A nanobody against the ComK control protein of Caloramator

The target is Control of competence regulator ComK, YlbF/YmcA, from Caloramator, possibly a single domain of it: MDGHVSTIDLLEKAIRVISSPKVQENKELLEVKSEIERVLSEIKSAQETFMYSTDPDMIDYAIYKEKAEFARLSYLFKVAKRINNIVNY

The starting binder is a nanobody, numbered sequentially along its chain: QVQLQESGGGSVQPGGSLTLSCAASGYTFSTYTMGWFRQAPGKENEGVAAINDNGGITTYADSVKGRFTISRDNAKDTVYLRMNSLKPEDTAIYYCASFGPRGREDEERQYWGQGTQVTVSS

All structures and binding effects here are model predictions, and experiments might show something different.

1. The first round combines Gly56→Ala in the binder's CDR2 with Gln110→Leu in CDR3. Gly56 grazes target Lys67, and Gln110 forms a hydrogen bond to the backbone of target Thr54. Next to its parent, the starting design, the variant is predicted to bind worse, and it is set aside. Ala56 still only grazes Lys67, while Leu110 gives up the hydrogen bond for a faint contact. Binder Thr33 gains a hydrogen bond to target Asp60. The lost backbone bond may matter, but the two mutations cannot be judged separately.

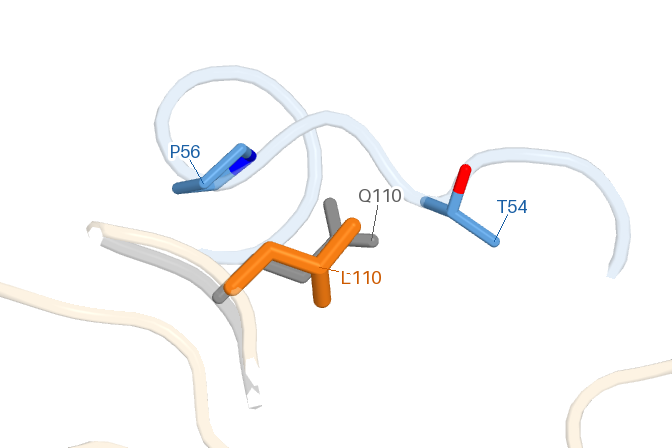
Gln110→Leu beside target Thr54 and Pro56, with the old side chain in gray, the new one in orange and the target's residues in blue. The close-ups each come from a single predicted structure, whose polar contacts are dashed; the text counts only contacts that most of the models share.

2. Gln110→Leu is now paired with Thr59→Ile in CDR2. Binder Thr59 rests against target Phe50 and Ile63 and forms a hydrogen bond to Glu66. Predicted recognition of the target improves, and this variant becomes the parent. Ile59 trades the hydrogen bond for broader contact with target Phe50, Ala62, Ile63 and Glu66, while Leu110 again just brushes Thr54. Binder Tyr60 also meets target His4, and binder Lys65 forms a salt bridge with Glu66. Better filling of a largely nonpolar helical surface is a plausible reason, although neither mutation is tested alone.

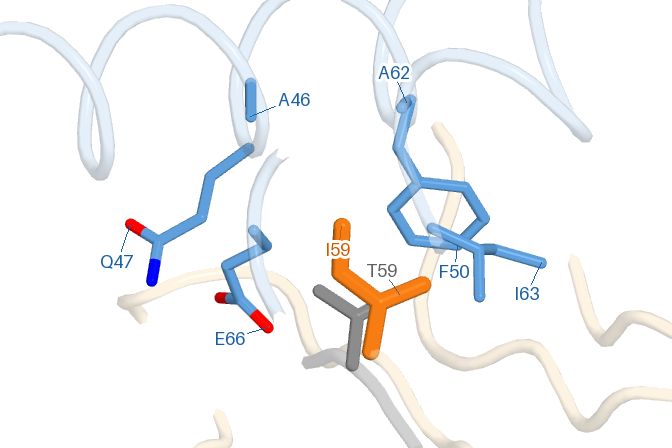
Thr59→Ile among target Phe50, Ala62, Ile63 and Glu66.

3. Leu110→Asp puts a negative charge at the CDR3 position that brushes target Thr54. Its computed effect is to reduce binding sharply, and the parent stays. The variant cannot be placed reliably on the target, so there are no new contacts to interpret. Neutral glutamine and leucine both allow a complex, which suggests that a carboxylate is unwelcome near this stretch of the target, where Asp55 and Asp57 already carry negative charge.

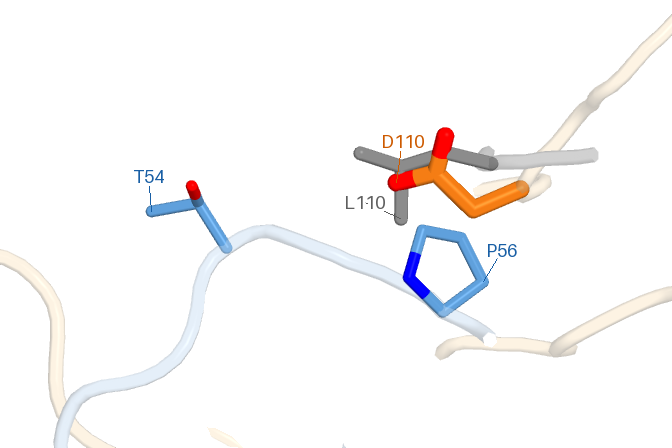
Leu110→Asp beside target Thr54 and Pro56.

4. Phe99→Trp enlarges a CDR3 ring that lies against target Thr54, Pro56 and Ile59. Predicted affinity after the mutation is greatly reduced, and the parent is kept. Trp99 retains Pro56 and Ile59 and adds a hydrogen bond to target Asp60, but it loses Thr54. Binder Ala50 gains contact with target Ile63, whereas binder Tyr60, Arg109 and Trp112 come away from target His4, Pro56 and Thr54, respectively. The larger ring probably unsettles its neighbours, at a cost that the new hydrogen bond does not repay.

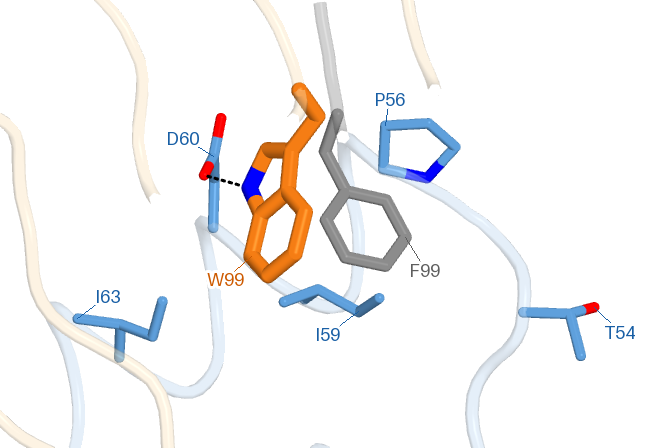
Phe99→Trp with target Thr54, Pro56, Ile59, Asp60 and Ile63.

5. Ile59→Phe places an aromatic ring where the binder meets target Phe50, Ala62, Ile63 and Glu66. The prediction is a decline in affinity from the parent, which is retained. Phe59 keeps these partners and reaches target Ala46 and Gln47, and Gln47 gains backbone hydrogen bonds involving binder Tyr60 and Asp62. However, binder Ala61 leaves target Met51, and binder Arg102 loses its salt bridge with target Asp60. The ring seems to be accommodated by a shift that weakens the interface elsewhere.

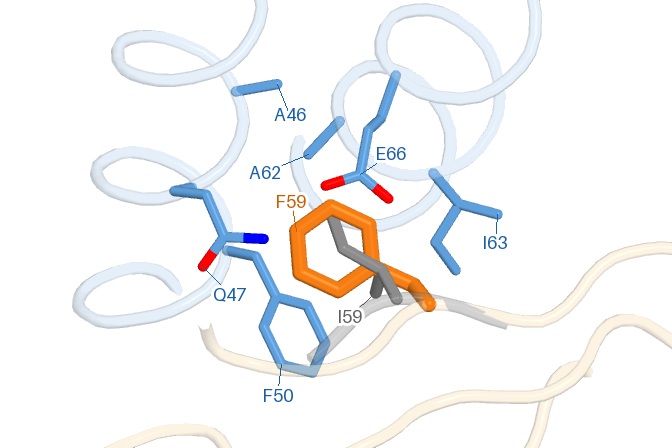
Ile59→Phe among target Ala46, Gln47, Phe50, Ala62, Ile63 and Glu66.

6. Ala50→Gln lengthens a small CDR2 side chain that sits against target Phe50. Compared with the parent, the variant is expected to bind far worse, and it is dropped. No dependable binding arrangement emerges. A likely explanation is that glutamine brings both bulk and a polar amide into a close, nonpolar space, where its hydrogen-bonding needs would be hard to meet.

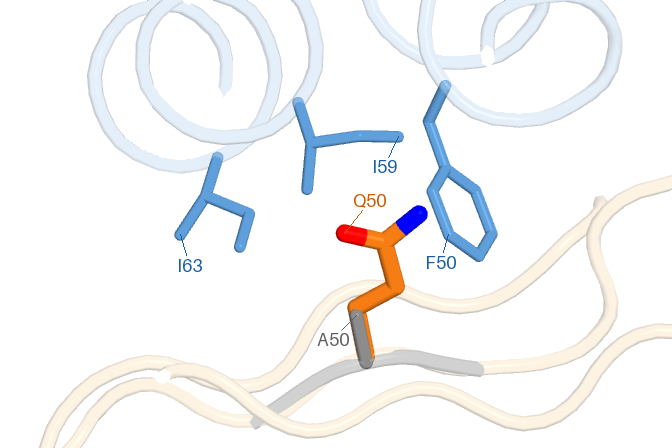
Ala50→Gln, laid onto the parent's pose, with target Phe50, Ile59 and Ile63.

7. Ile59→Ala trims the binder's side chain facing target Phe50, Ala62, Ile63 and Glu66 to a methyl group. Modelled recognition is much poorer than in the parent, which remains in place. Here too, the variant finds no trustworthy position on the target. Alanine presumably leaves the patch unfilled. Taken with the phenylalanine result, this points to a preference for a nonpolar side chain of intermediate size.

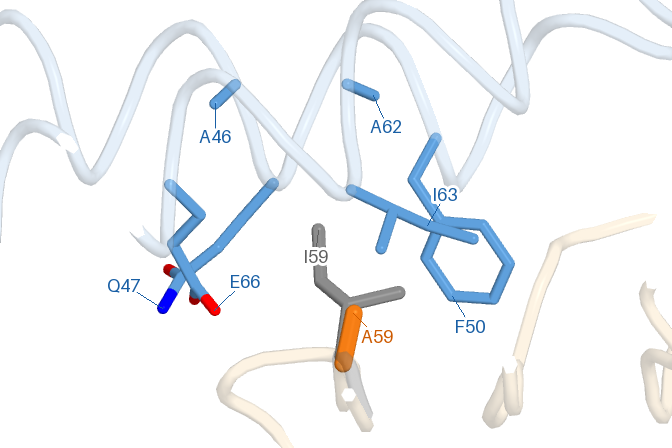
Ile59→Ala, laid onto the parent's pose, with target Phe50, Ala62, Ile63 and Glu66.

8. Asn52→Lys replaces a CDR2 amide that forms a hydrogen bond to target Tyr64. The predicted effect is to boost binding, and the variant becomes the new parent. Lys52 lies along target Ile63 and Tyr64 and makes a salt bridge with target Asp60. Both parts of lysine appear useful: its hydrocarbon stem covers nonpolar surface, and its terminal amine reaches an acidic partner. Together they seem to outweigh the lost hydrogen bond.

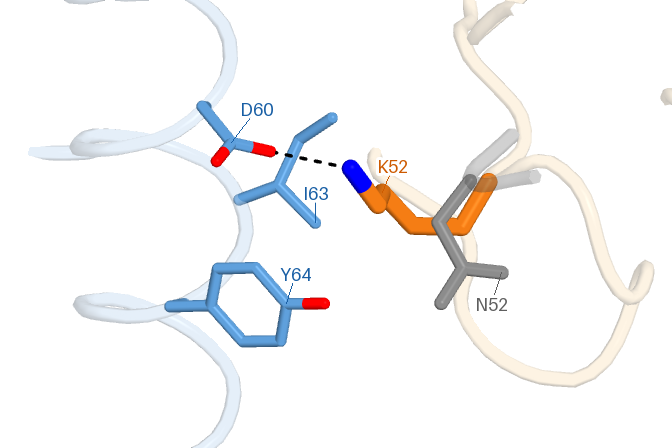
Asn52→Lys with target Asp60, Ile63 and Tyr64.

9. Ala50→Phe and Thr58→Ser are made together in CDR2. Binder Ala50 rests on target Phe50, and Thr58 has only a glancing contact with target Glu66. Computed affinity is reduced, so neither mutation is kept. The binder's new ring touches target Phe50, Ile59 and Ile63, while Ser58 has no lasting partner. Binder Tyr60 and Asp62 engage target Gln47, but binder Ile57 loses target Ile63 and binder Ile59 loses target Ala62. The ring may be displacing its neighbours, though a contribution from Ser58 cannot be excluded.

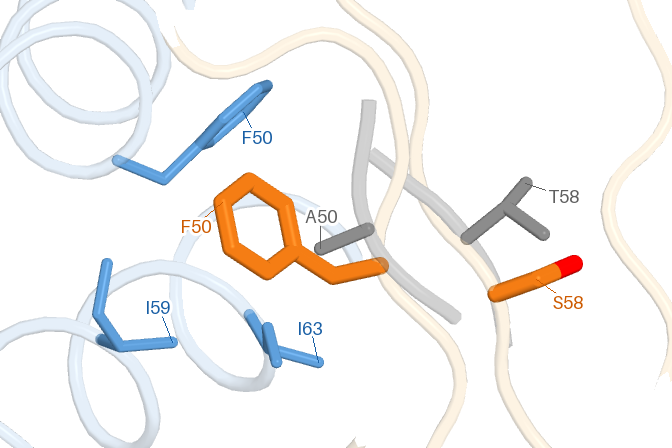
The Ala50→Phe, Thr58→Ser variant with target Phe50, Ile59 and Ile63.

10. Lys52→Ser shortens the binder residue that pairs with target Asp60 and lies along Ile63 and Tyr64. The prediction shows a steep decline from the parent, and lysine stays. Ser52 merely skims Tyr64, and binder Lys65 loses its contact with target Ile8. Serine has neither the reach nor the charge of lysine, which probably accounts for the loss, although this round cannot say which property matters more.

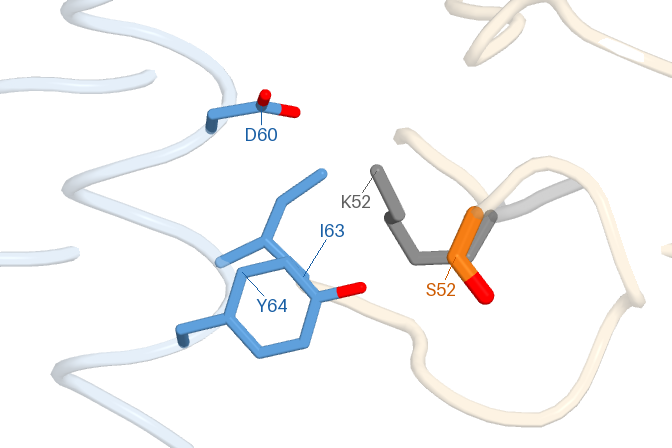
Lys52→Ser with target Asp60, Ile63 and Tyr64.

11. Asn54→Leu in CDR2 accompanies Arg109→Tyr in CDR3. Binder Asn54 has no persistent contact with the target, whereas Arg109 leans on target Pro56 and forms a salt bridge with Asp57. Next to the parent, the variant is predicted to bind much worse, and it is discarded. Leu54 likewise finds no partner, and Tyr109 keeps only a trace of the Pro56 contact. Binder Lys65 gains target Leu11, while binder Ile57 loses target Ile63. The missing salt bridge is the likeliest cause, but the pairing leaves that unproven.

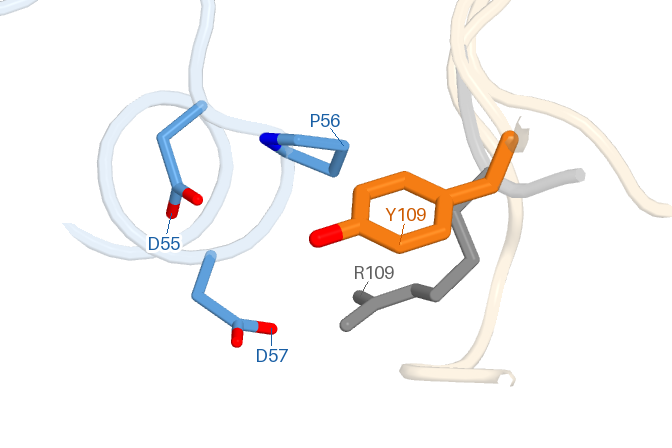
Arg109→Tyr beside target Asp55, Pro56 and Asp57.

12. Ile57→Trp is combined with Arg109→Ala. Binder Ile57, in CDR2, covers target Ile63, Tyr64 and Lys67, and Arg109 engages target Pro56 and Asp57. Predicted recognition is far poorer than in the parent, which stands. Trp57 meets the same partners as isoleucine, and Ala109 still touches Pro56. Target Asp57, however, loses its salt bridges with both Arg109 and binder Arg102, and binder Lys65 leaves target Ile8. Charge pairing at Asp57 again looks important, though the bulk of tryptophan may share the blame.

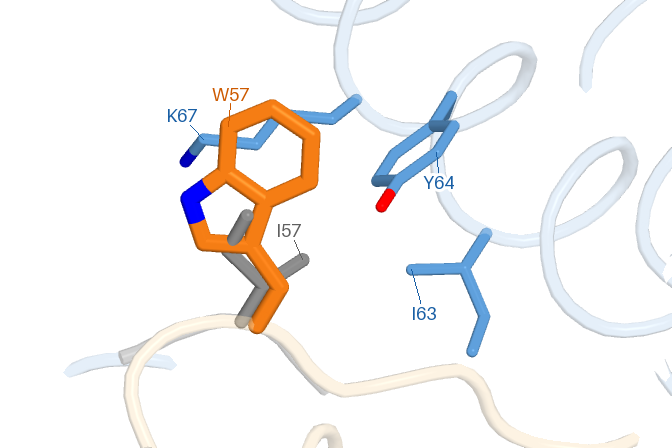
Ile57→Trp with target Ile63, Tyr64 and Lys67.

13. Lys52→Thr and Gly56→Ser both alter CDR2. Lys52 contacts target Asp60, Ile63 and Tyr64, while Gly56 has no regular partner in this parent. Together the mutations are computed to reduce binding, and they are not carried forward. Thr52 only grazes Ile63 and Tyr64, Ser56 stays clear of the target, and binder Asp62 gains a salt bridge with target Lys44. The result agrees with a preference for a long, positive side chain at position 52. The contacts do not establish why the penalty is milder than with serine there.

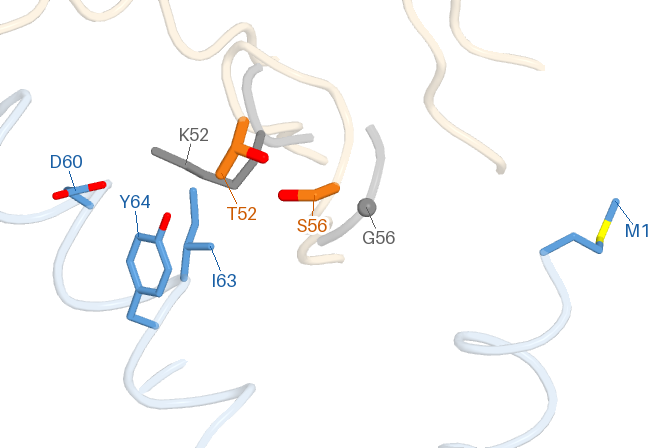
The Lys52→Thr, Gly56→Ser variant with target Asp60, Ile63 and Tyr64.

14. Gly56→Pro is tried with Phe99→Ala. The binder's glycine makes no sustained contact, while its phenylalanine lies against target Thr54, Pro56 and Ile59. Expected affinity is greatly reduced, and the parent is unchanged. The new proline has no steady partner either, and Ala99 just reaches target Pro56. Binder Leu110 settles against target Thr54 and Pro56, and binder Thr33 forms a hydrogen bond to target Asp60, but binder Ile57 loses target Ile63 and Tyr64. Removing the ring probably leaves a gap, and proline may also distort CDR2.

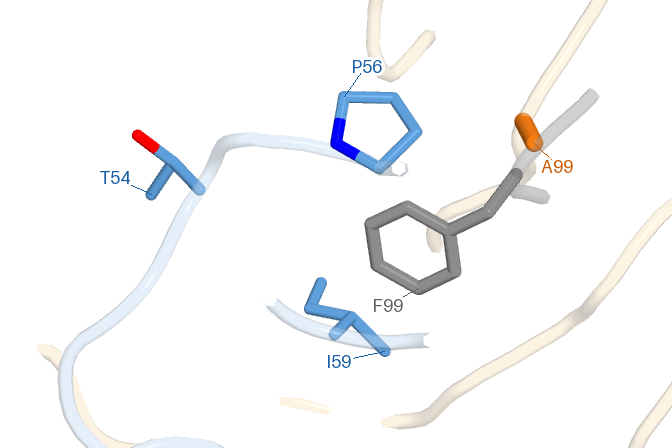
Phe99→Ala with target Thr54, Pro56 and Ile59.

15. Ile59→Thr restores a starting residue, alongside Phe99→Leu. Binder Ile59 occupies the patch of target Phe50, Ala62, Ile63 and Glu66, and Phe99 covers target Thr54, Pro56 and Ile59. The predicted affinity marks a large decline from the parent, which is kept. No reliable complex is obtained. Threonine allowed one in the starting design, so suspicion falls on Leu99 or on the weakening of both nonpolar contacts at once.

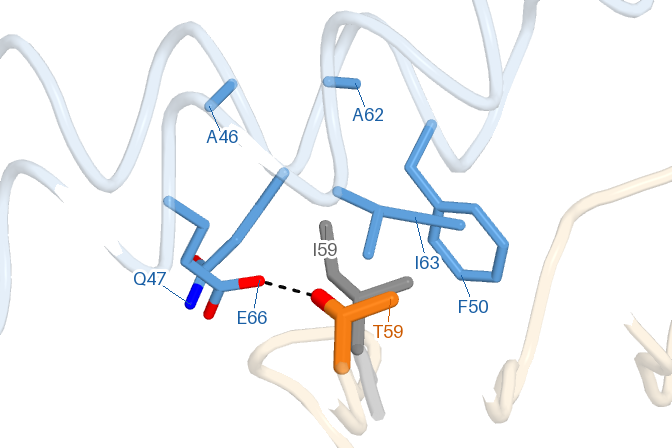
Ile59→Thr among target Phe50, Ala62, Ile63 and Glu66.

16. Ala50→Tyr and Ile59→Asn change two binder residues that both touch target Phe50, with Ile59 also meeting Ala62, Ile63 and Glu66. Relative to the parent, the variant is modelled as binding far worse, and it is set aside. Its position on the target remains uncertain. Tyrosine may crowd the space that alanine occupies, and asparagine puts an amide against mostly nonpolar surface. Either or both could be responsible.

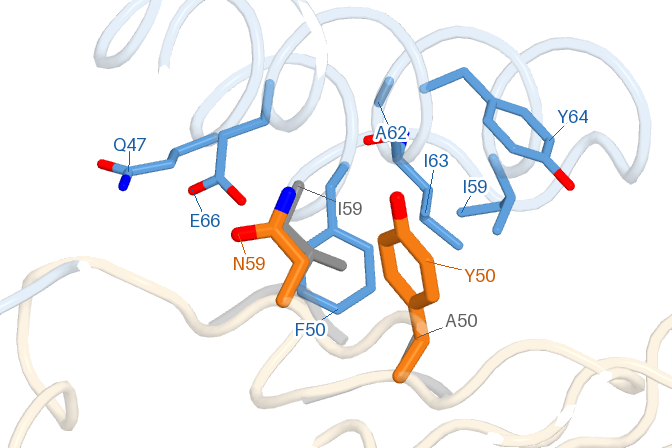
Ile59→Asn and Ala50→Tyr, laid onto the parent's pose, with target Phe50, Ile59, Ala62, Ile63 and Glu66.

17. Ile59→Ala returns, now in the parent that carries Lys52, again shortening the side chain that faces target Phe50, Ala62, Ile63 and Glu66. Computed recognition is much poorer, and isoleucine stays. This time the complex can be examined: Ala59 makes only faint contact with Phe50, Ile63 and Glu66, while binder Ala50 picks up target Ile63. This supports the earlier inference that alanine underfills the site, and Lys52 does not make up for it.

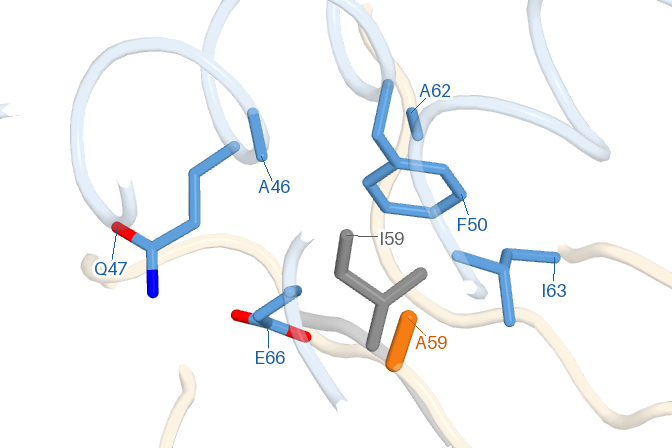
Ile59→Ala among target Phe50, Ala62, Ile63 and Glu66.

18. Arg109→Lys keeps the positive charge of the CDR3 residue that leans on target Pro56 and pairs with Asp57. Its predicted effect is to reduce binding, so arginine is retained. Lys109 hardly reaches Pro56 and makes no salt bridge, and binder Arg102 also loses its link to Asp57. Charge alone appears insufficient here. The reach and flat, hydrogen-bonding guanidinium group of arginine probably help to organize this part of the interface.

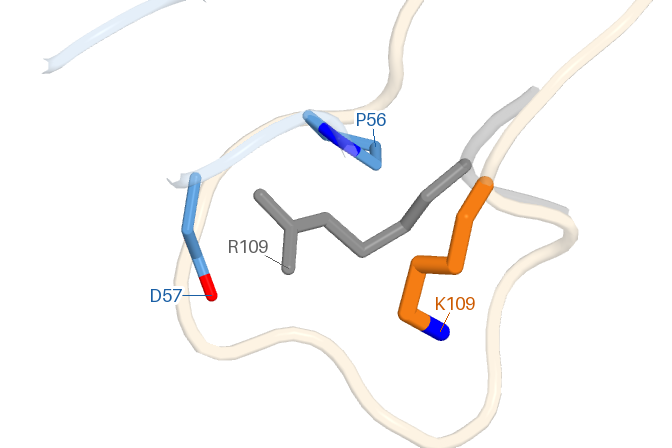
Arg109→Lys beside target Pro56 and Asp57.

19. Thr33→Met in CDR1 is paired with Arg102→Lys in CDR3. Thr33 lightly touches target Ile59, Asp60 and Ile63, and Arg102 forms salt bridges with target Asp57 and Asp60. Predicted affinity is reduced, and the parent remains. Met33 sits more firmly against target Ile59, but Lys102 only skims Asp57, and binder Lys65 loses its salt bridge with target Glu66. Lysine again seems a poor substitute for arginine, although the effect of methionine is not isolated.

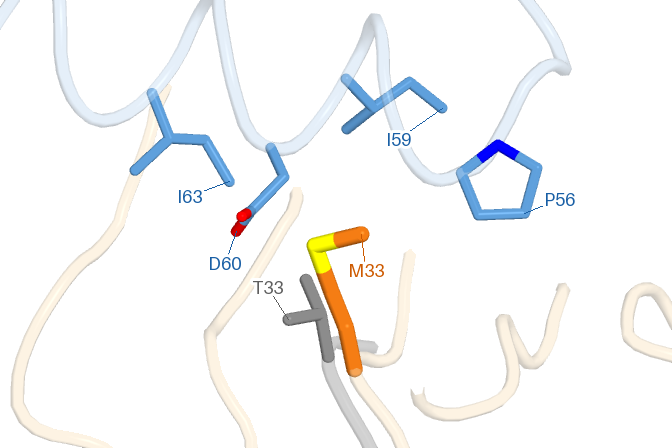
Thr33→Met with target Pro56, Ile59, Asp60 and Ile63.

The best design overall is the parent established in round 8, carrying Asn52→Lys, Thr59→Ile and Gln110→Leu. It is predicted to bind far better than the starting nanobody, and its interface is modelled with confidence.

Its sequence is: QVQLQESGGGSVQPGGSLTLSCAASGYTFSTYTMGWFRQAPGKENEGVAAIKDNGGITIYADSVKGRFTISRDNAKDTVYLRMNSLKPEDTAIYYCASFGPRGREDEERLYWGQGTQVTVSS

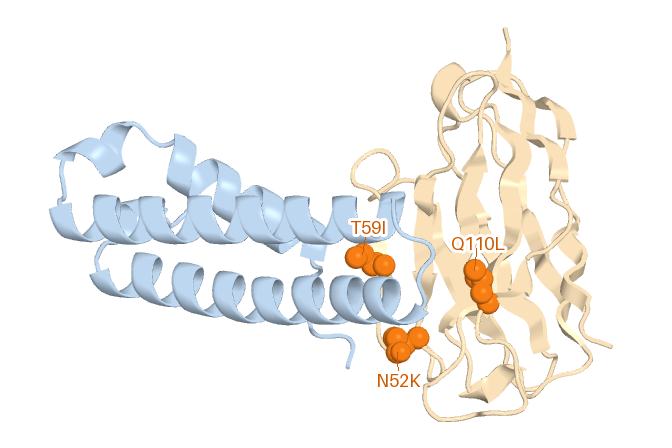
The whole final complex, with the target in pale blue, the binder in pale orange and the side chains that differ from the start as orange spheres.

The predictions favor a binder that fits closely over the target's nonpolar helical surface and brings positive charge to the acidic residues beside it. Against target Phe50 and Ile63, they favor a medium-sized, branched hydrocarbon at binder position 59, where isoleucine outperforms both alanine and phenylalanine. Position 50 appears best left small. Phenylalanine suits position 99, over target Thr54, Pro56 and Ile59, and Ile57 covers target Ile63, Tyr64 and Lys67.

For the acidic residues, the predictions favor lysine at position 52, which reaches target Asp60 while lying along Ile63 and Tyr64. They also favor arginine at 109 and, less certainly, at 102, both pairing with target Asp57 and the latter with Asp60 too. The framework supplies further contacts, although none is tested by mutation: Glu46, Gly47 and Ala61 meet target Met51, Lys65 meets target Thr7, Ile8 and Glu66, and Trp112 rests on target Thr54.

The changes to avoid, according to the predictions, are short side chains at 52 and 59, bulky or polar ones at 50, tryptophan at 99, negative charge at 110 and replacement of the CDR3 arginines at 102 and 109. A larger side chain that adds local contacts is not favored when established contacts elsewhere are lost with it.